Q: What surface does this nanobody cover on its target, the sulfurtransferase complex subunit TusB from Moraxellaceae?

Target: MSTISTSTLHQLCHAPSLWTNCINQIGALWQPNDALLLLGSAAQGVHDPRLNAFKIVYVLQADLDILGITTDQIQCKILSYDQWAQLVLSHQRHVTWK

Starting binder: QVQLVESGGGLVQAGGSLRLSCAASGFTFRLWSPAWFRRAPGKEREFVAAIDTLFGDTFYTDSVKGRFTISRDHAKNTVSLQMNSLRPEDTAVYYCAAATLVSDGYGEEDFLFWGQGTRVTVSA

Structure prediction before any mutation:
């Protein structure tokens, strides 16, 4: 029996100093096939150990470029704008944390 | 309506080759990551191979690396598993599955859509 499953793209915009509550809330809501994408100021946290709670975390190359963050040793998967659009289209629900 | 339909199973001698195919309707493998799983007699279903649709990365369980190749055909909206150098332990029902995301640490609970399976028997 295939059930219709709501998969959520969680777009985290908060700077890392504000992550404690929203990371916990994202984790509590987490379902199979959910995705976590760091946007804007959140990209400052690509090395933050709180991200280890998630199997895969995404970040935009454009945000890393704006922030001057080098991509060496980044555990996050780095998306182009086209890949971001693809990620949006593959998830039924979108939640922005800002 | 989402559907995955496997084909290409059959009986083959050890050392032989077989190509499985899976056609998707109701969604596209451009947006959903395909995978193959298998269930051998008396065993639990196990991961075989997958393609991450965002980056195109392929993943294989260790016992099939170098022998099996997963590929997609976007025009036909199908995924295939080319199985070479088959061994009797490859005998199983092979299942096509799909998830929005795949990684090298995923299990069957991460996959949302499943086909009914196609039987592969490899004779000694």
């Amino acid at each position: 029996m295939s059930t219709i499953s709501t998969s959520t793209l969680h777009q985290l915009c908060h700077a890392p100093s504000l992550w404690t509550n929203c990371i916990n809330q994202i984790g509590a809501l987490w379902q199979p096939n959910d995705a976590l994408l760091l946007l804007g100021s959140a990209a400052q946290g690509v090395h933050d150990p709180r991200l280890n709670a998630f199997k895969i975390v995404y970040v935009l190359q454009a945000d890393l470029d704006i922030l001057g963050i080098t991509t060496d040793q980044i555990q996050c998967k780095i998306l182009s704008y086209d890949q971001w659009a693809q990620l949006v289209l593959s998830h039924q629900r979108h939640v922005t944390w800002k | 309506q989402v559907q995955l339909v496997e084909s290409g199973g059959g009986l083959v001698q050890a050392g032989g080759s077989l190509r499985l195919s899976c056609a998707a309707s109701g969604f596209t493998f451009r947006l959903w990551s395909p995978a193959w799983f298998r269930r051998a007699p008396g065993k639990e279903r196990e991961f075989v191979a997958a393609i991450d649709t965002l980056f195109g990365d392929t993943f294989y369980t260790d016992s099939v690396k170098g022998r099996f190749t997963i590929s997609r055909d976007h025009a036909k909206n199908t995924v295939s598993l080319q199985m070479n150098s088959l061994r009797p332990e490859d005998t199983a029902v092979y299942y096509c599955a799909a998830a929005t995301l795949v990684s090298d640490g995923y299990g069957e609970e991460d996959f949302l859509f499943w086909g009914q399976g196609t039987r592969v028997t490899v004779s000694a």

A: It covers a helix bearing Q83, Q86, L89 and S90, strand residues including Y58 and L79, and loops around N33 and K55. Numbering runs sequentially along each chain, with no antibody scheme. All structures and binding outcomes here are predictions, with no experimental measurements behind them. Each variant is ranked against the template, the best design so far.

Q: What happens to binding when the binder carries T100H in CDR3?

A: Predicted binding deteriorates. T100 hydrogen-bonds to target N33 and rests against S90, while the variant has no reliable placement. The larger ring may fit poorly in this setting.

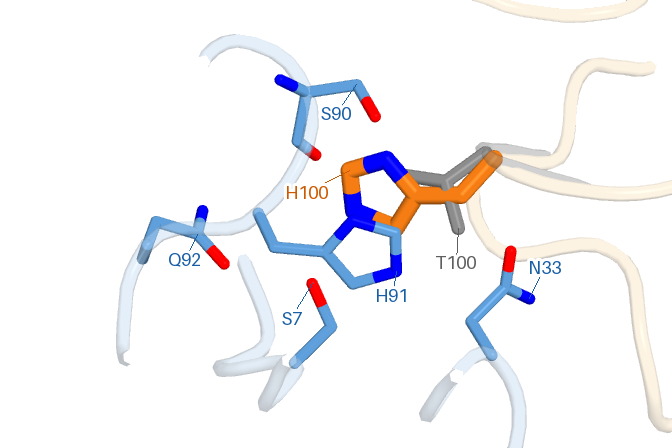
T100H, old side chain gray and new orange, with target S7, N33, S90 and H91 in blue. These views use one predicted model apiece and draw its polar contacts as dashes; only those that persist from model to model count as bonds in the text.

Q: Does D110H, also in CDR3, help or hurt?

A: Neither, by prediction. D110's salt bridge to target K55 and backbone hydrogen bond to N33 give way to packing and a hydrogen bond at target P32. The exchange may roughly balance, and the template stays.

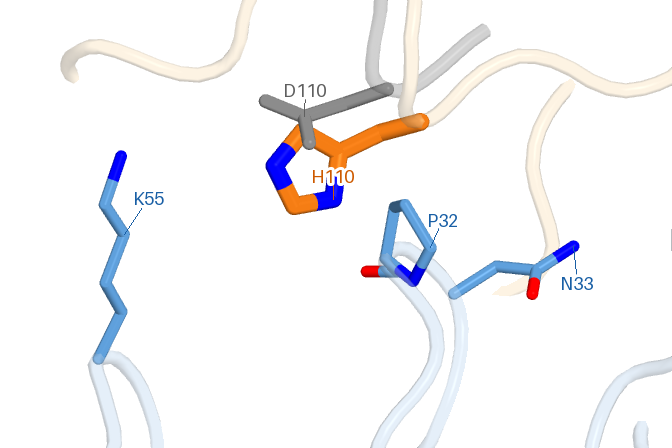
D110H with target P32, N33 and K55.

Q: Does L54V+F55Y+T100V+L101F weaken or strengthen binding?

A: It weakens predicted binding greatly. In CDR2, L54 and F55 cover target Y58, L79 and their neighbors; in CDR3, T100 bonds to N33 and L101 meets A35 and Y58. No dependable arrangement emerges, and no single replacement can be blamed.

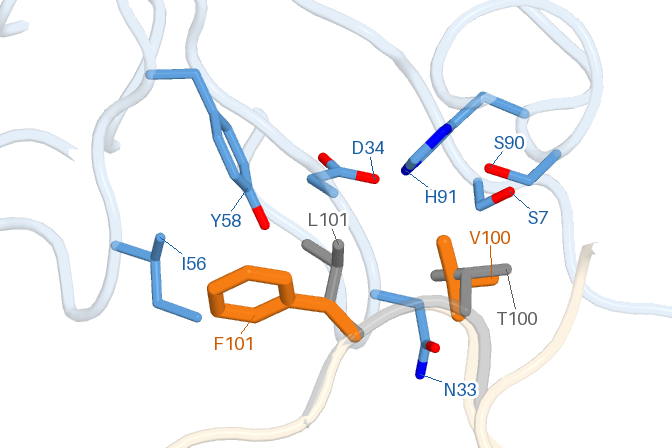
T100V and L101F laid onto the template's pose, with target N33, Y58 and S90.

Q: Is L54A+L101D+D110E+L112Y predicted to strengthen or weaken binding?

A: To weaken it sharply, leaving the new contacts uncertain. Both leucines touching target Y58 are lost, and two CDR3 side chains beside target N33 grow. Losing nonpolar cover while adding charge could be costly, though the effects are not separated.

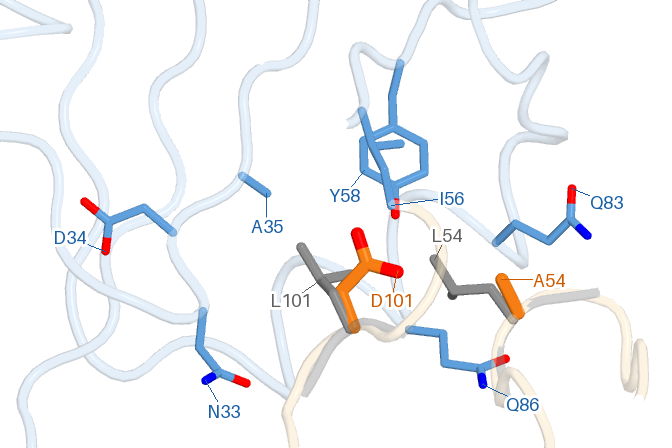
L101D and L54A laid onto the template's pose, with target A35, Y58 and Q86.

Q: What happens with W32Y+T53S+T100H+G105W?

A: Predicted binding improves, and this becomes the template. The binder shifts, and H100 hydrogen-bonds to target S7 and the S90 backbone while lying against N33, S90 and H91. Binder L101 moves from target A35 and Y58 to Q86 and S90, and binder S103 leaves I56. S53 keeps its backbone bond to target Q86. Y32 and W105 make no lasting contact, where their predecessors grazed target S90 and K55. Since T100H alone loses, its companions apparently matter, perhaps by repositioning the loops.

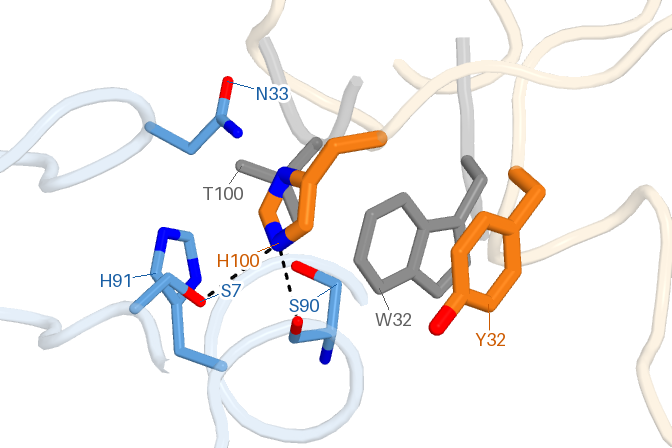
T100H and W32Y with target S7, N33, S90 and H91.

Q: Does L31N+S103G+L112D+F113Y help or hurt?

A: It hurts predicted binding badly. In the template, L31 of CDR1 leans on target L89, while CDR3's S103 bonds to N33, L112 brushes S2 and F113 meets I4. The variant cannot be placed reliably; making three nonpolar side chains more polar may contribute.

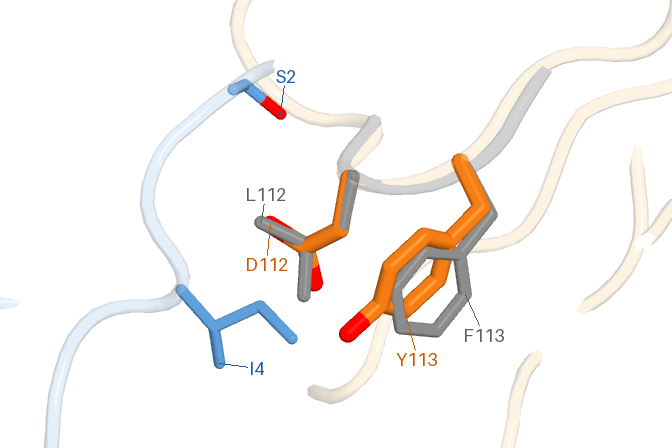
F113Y and L112D laid onto the template's pose, with target S2 and I4.

Q: Does reverting CDR3 with W105G weaken or strengthen binding?

A: It weakens modelled binding greatly, leaving no trustworthy pose. W105 has no persistent target contact, so the contacts do not explain this.

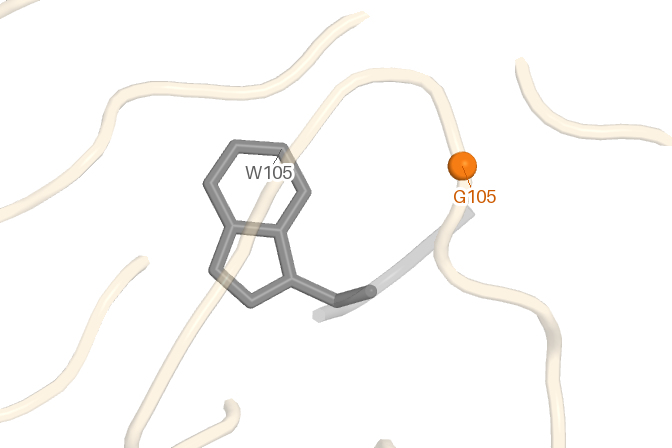
W105G laid onto the template's pose, with no target residue close enough to draw.

Q: Is L101Q in CDR3 predicted to strengthen or weaken binding?

A: To weaken it. Leucine lies against target Q86 and S90, whereas glutamine settles against I56 and Y58, hydrogen-bonding to the latter. As the binder shifts, its W105 reaches target K55 and I56, and its H100 trades packing on S90 for S7. The new contacts apparently do not repay those lost on the helix.

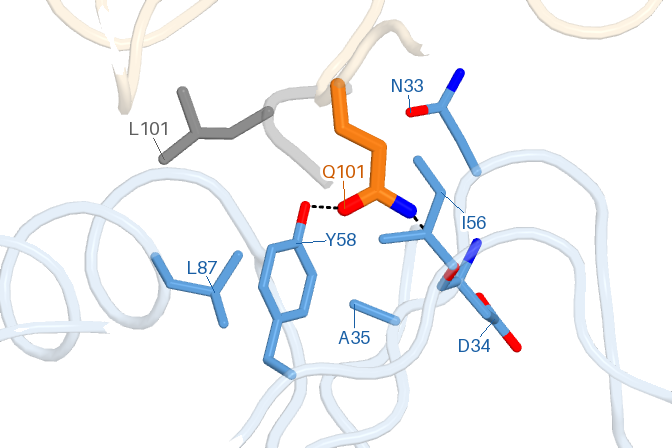
L101Q, the old binder laid onto the new pose, with target I56 and Y58.

Q: What happens when CDR1 carries L31M?

A: Computed binding deteriorates. Methionine keeps leucine's contact with target L89 and adds Q86, so lost contact is not the explanation. Its more flexible chain may cost more to hold still.

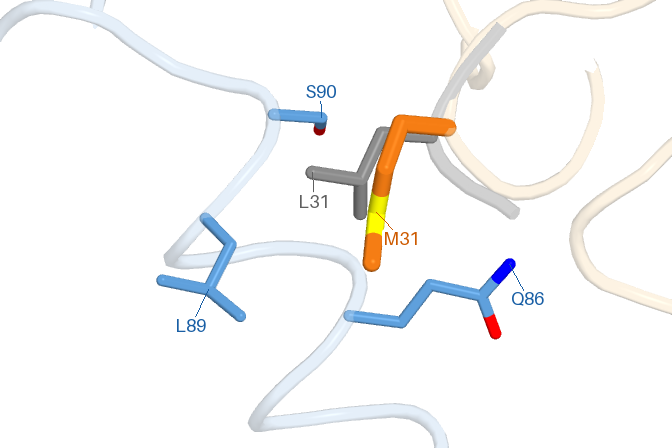
L31M with target Q86, L89 and S90.

Q: Does L54R in CDR2 help or hurt?

A: It hurts severely, in the prediction. L54 nestles against target Y58, Q83 and Q86, its backbone bonded to Q83. Arginine yields no credible placement, suggesting that a long, charged side chain does not suit this spot.

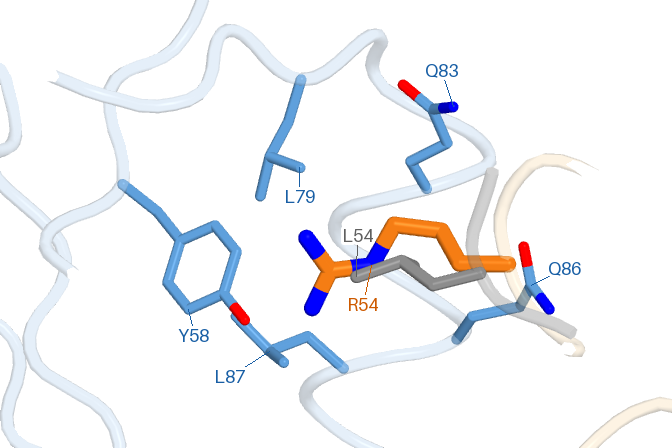
L54R laid onto the template's pose, with target Y58, Q83 and Q86.

Q: Does L31F+H100R+V102T+F113Y weaken or strengthen binding?

A: It weakens predicted binding greatly. The replacements alter L31 beside target L89, H100 with its bonds to S7 and S90, V102 against N33 and H91, and F113 against I4. With the new pose uncertain, the loss cannot be divided among them.

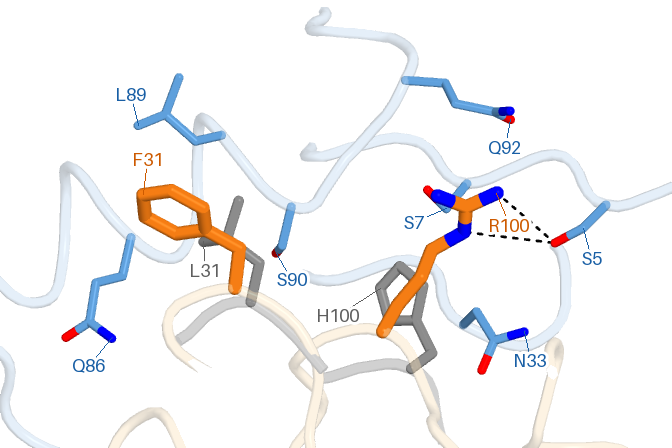
H100R and L31F with target S7, N33, L89 and S90.

Q: Is S53K in CDR2 predicted to strengthen or weaken binding?

A: To weaken it sharply, with no reliable docking. Serine, like threonine before it, bonds to target Q86 through its backbone. That close approach may not tolerate lysine's length or charge.

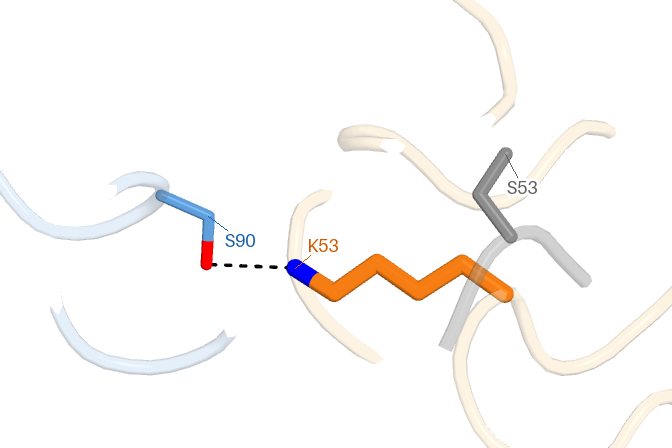
S53K with target S90.

Q: What happens when the binder carries S33N in CDR1?

A: Predicted binding improves, making this the template. Neither serine nor asparagine touches the target consistently, so direct contacts offer no explanation. An effect on the binder's own loop shape is possible.

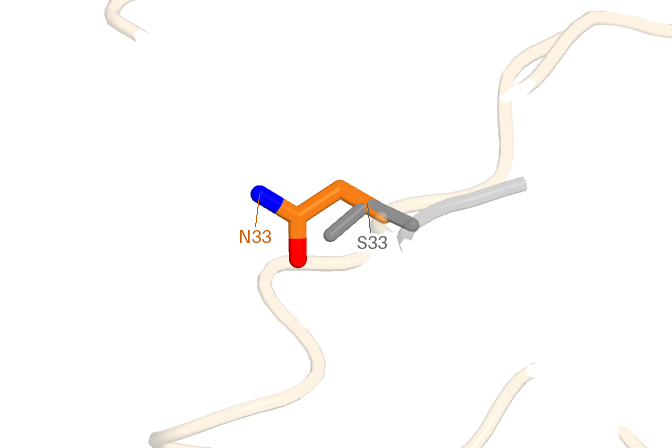
Binder replacement S33N, with no target residue close enough to draw.

Q: Does H100R+V102T+L112A+F113Y, all in CDR3, help or hurt?

A: It hurts modelled binding badly. R100 still touches target N33 and bonds to the S90 backbone, but loses histidine's bond to S7 and packing against S90 and H91. T102 leaves target Y58 for A35 and bonds to the target N33 backbone, while A112 and Y113 both rest on I4. Binder S53 also loses its bond to Q86, so a loosened hold on the helix may outweigh the additions.

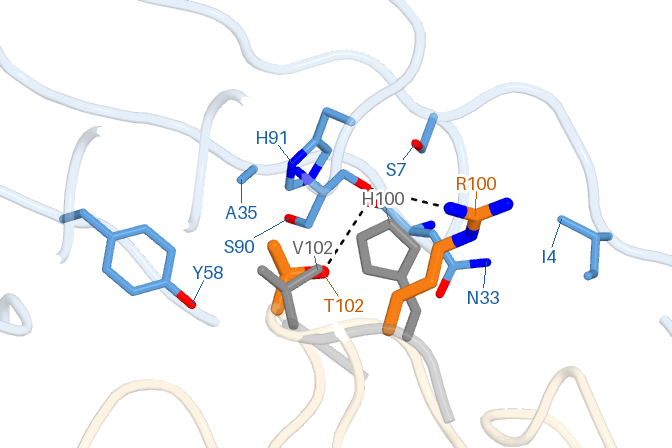
V102T and H100R with target S7, N33, Y58 and H91.

Q: Does L112T weaken or strengthen binding?

A: Neither; predicted binding is steady, and the template stays. Neither side chain holds a target contact here, which may explain the tolerance. Binder L31 gains a contact with target S90 to no evident benefit.

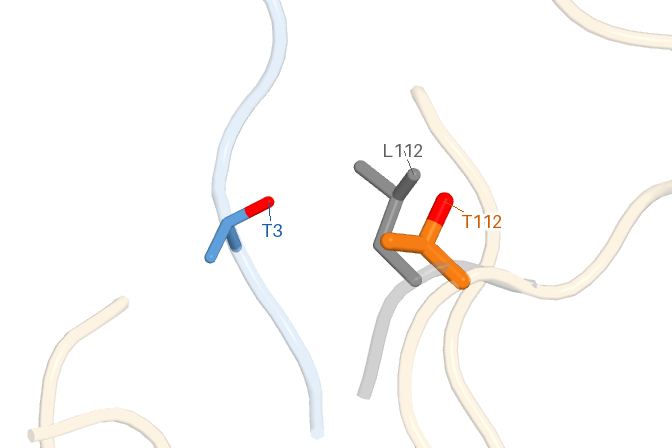
L112T with target T3.

Q: On this template, is W105G predicted to strengthen or weaken binding?

A: To strengthen it, and the variant becomes the template. Neither residue stays in touch with the target, so contacts again give no reason. The template on which this replacement loses heavily differs only at binder position 33, which suggests the two positions are coupled.

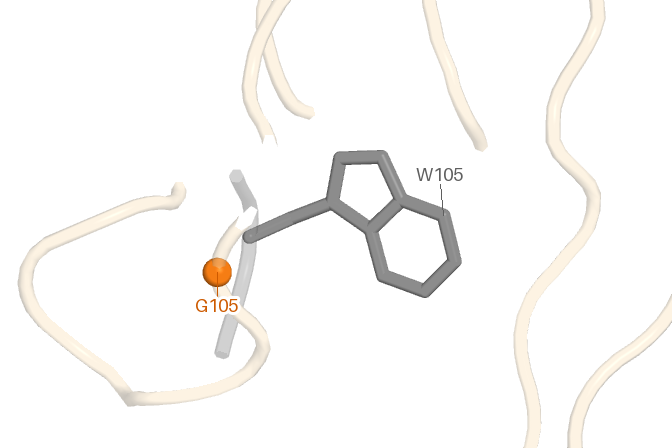
W105G, with no target residue near enough to show.

Q: What happens with L31G?

A: Predicted binding deteriorates greatly. Leucine covers target Q86 and L89, whereas glycine only skims S90, and binder F55 loses contact with Y58. Removing the side chain probably strips CDR1 of its nonpolar support on the helix.

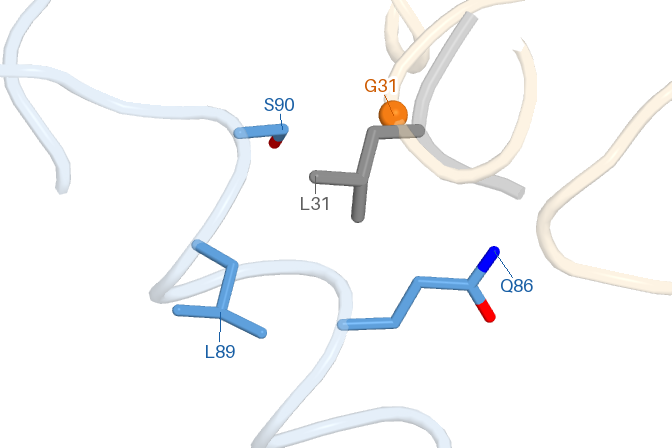
L31G with target Q86, L89 and S90.

Q: Does H100S help or hurt?

A: Neither, as computed, so the template keeps histidine. Serine retains only the contact with target N33, giving up S7, S90 and H91. Histidine's hydrogen bonds therefore seem dispensable in this template.

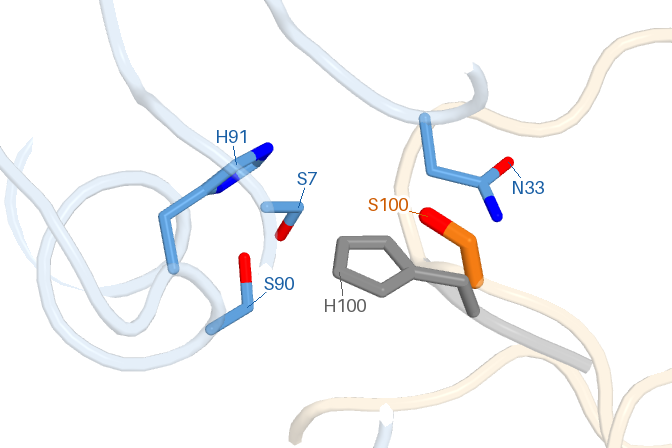
H100S with target S7, N33, S90 and H91.

Q: Does L54V alone weaken or strengthen binding?

A: It weakens predicted binding greatly. Leucine fits among target Y58, L79, Q83 and Q86, while the variant finds no dependable pose. Valine is also nonpolar but is shorter and branches nearer the backbone, so reach and shape probably matter.

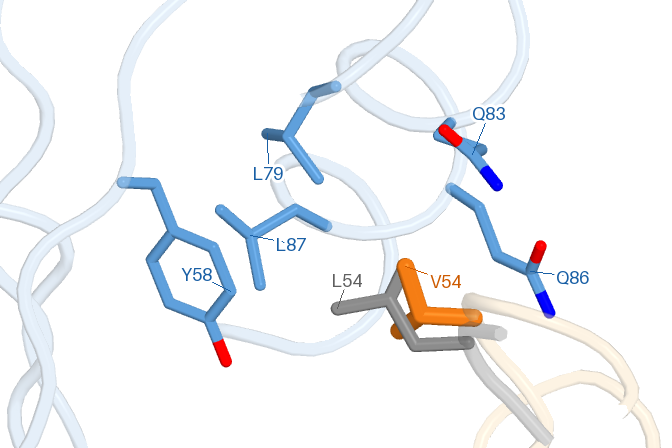
L54V with target Y58, L79, Q83 and Q86.

Q: Which design ranks best overall?

A: The one carrying W32Y+S33N+T53S+T100H, with position 105 back at glycine. Its predicted binding is far better than the start's, though confidence in the modelled interface is moderate.

Its sequence: QVQLVESGGGLVQAGGSLRLSCAASGFTFRLYNPAWFRRAPGKEREFVAAIDSLFGDTFYTDSVKGRFTISRDHAKNTVSLQMNSLRPEDTAVYYCAAAHLVSDGYGEEDFLFWGQGTRVTVSA

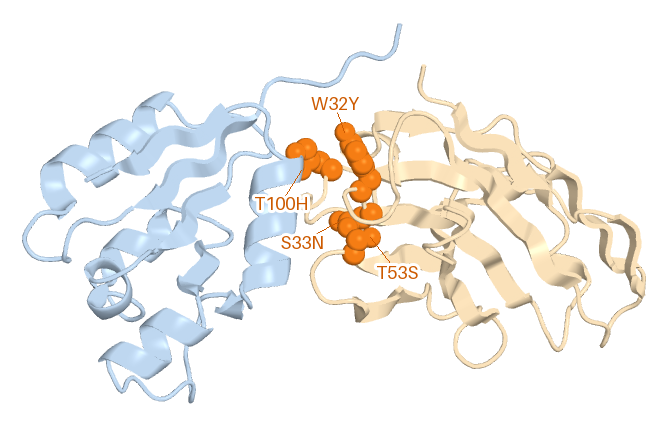
The whole final complex, target pale blue and binder pale orange, with side chains that differ from the start as orange spheres.

Q: What does this target want from a binder?

A: The predictions favor well-fitted nonpolar cover on the helix and adjoining strands. The clearest cases are leucines: binder L54 against target Y58, L79, Q83 and Q86, L31 against Q86 and L89, and L101 against Q86 and S90. Binder F55, V102 and F113 add packing, though none is varied alone.

They also favor a small residue at binder position 53, whose backbone, like R30's, bonds to target Q86. In the best design, position 100 accepts histidine or serine, and binder N33 pairs well with G105 although neither steadily touches the target. Positions 110 and 112 each tolerate the one replacement made alone.

They disfavor long, charged side chains at binder positions 53 and 54, valine at 54, glycine or methionine at 31, and glutamine at 101.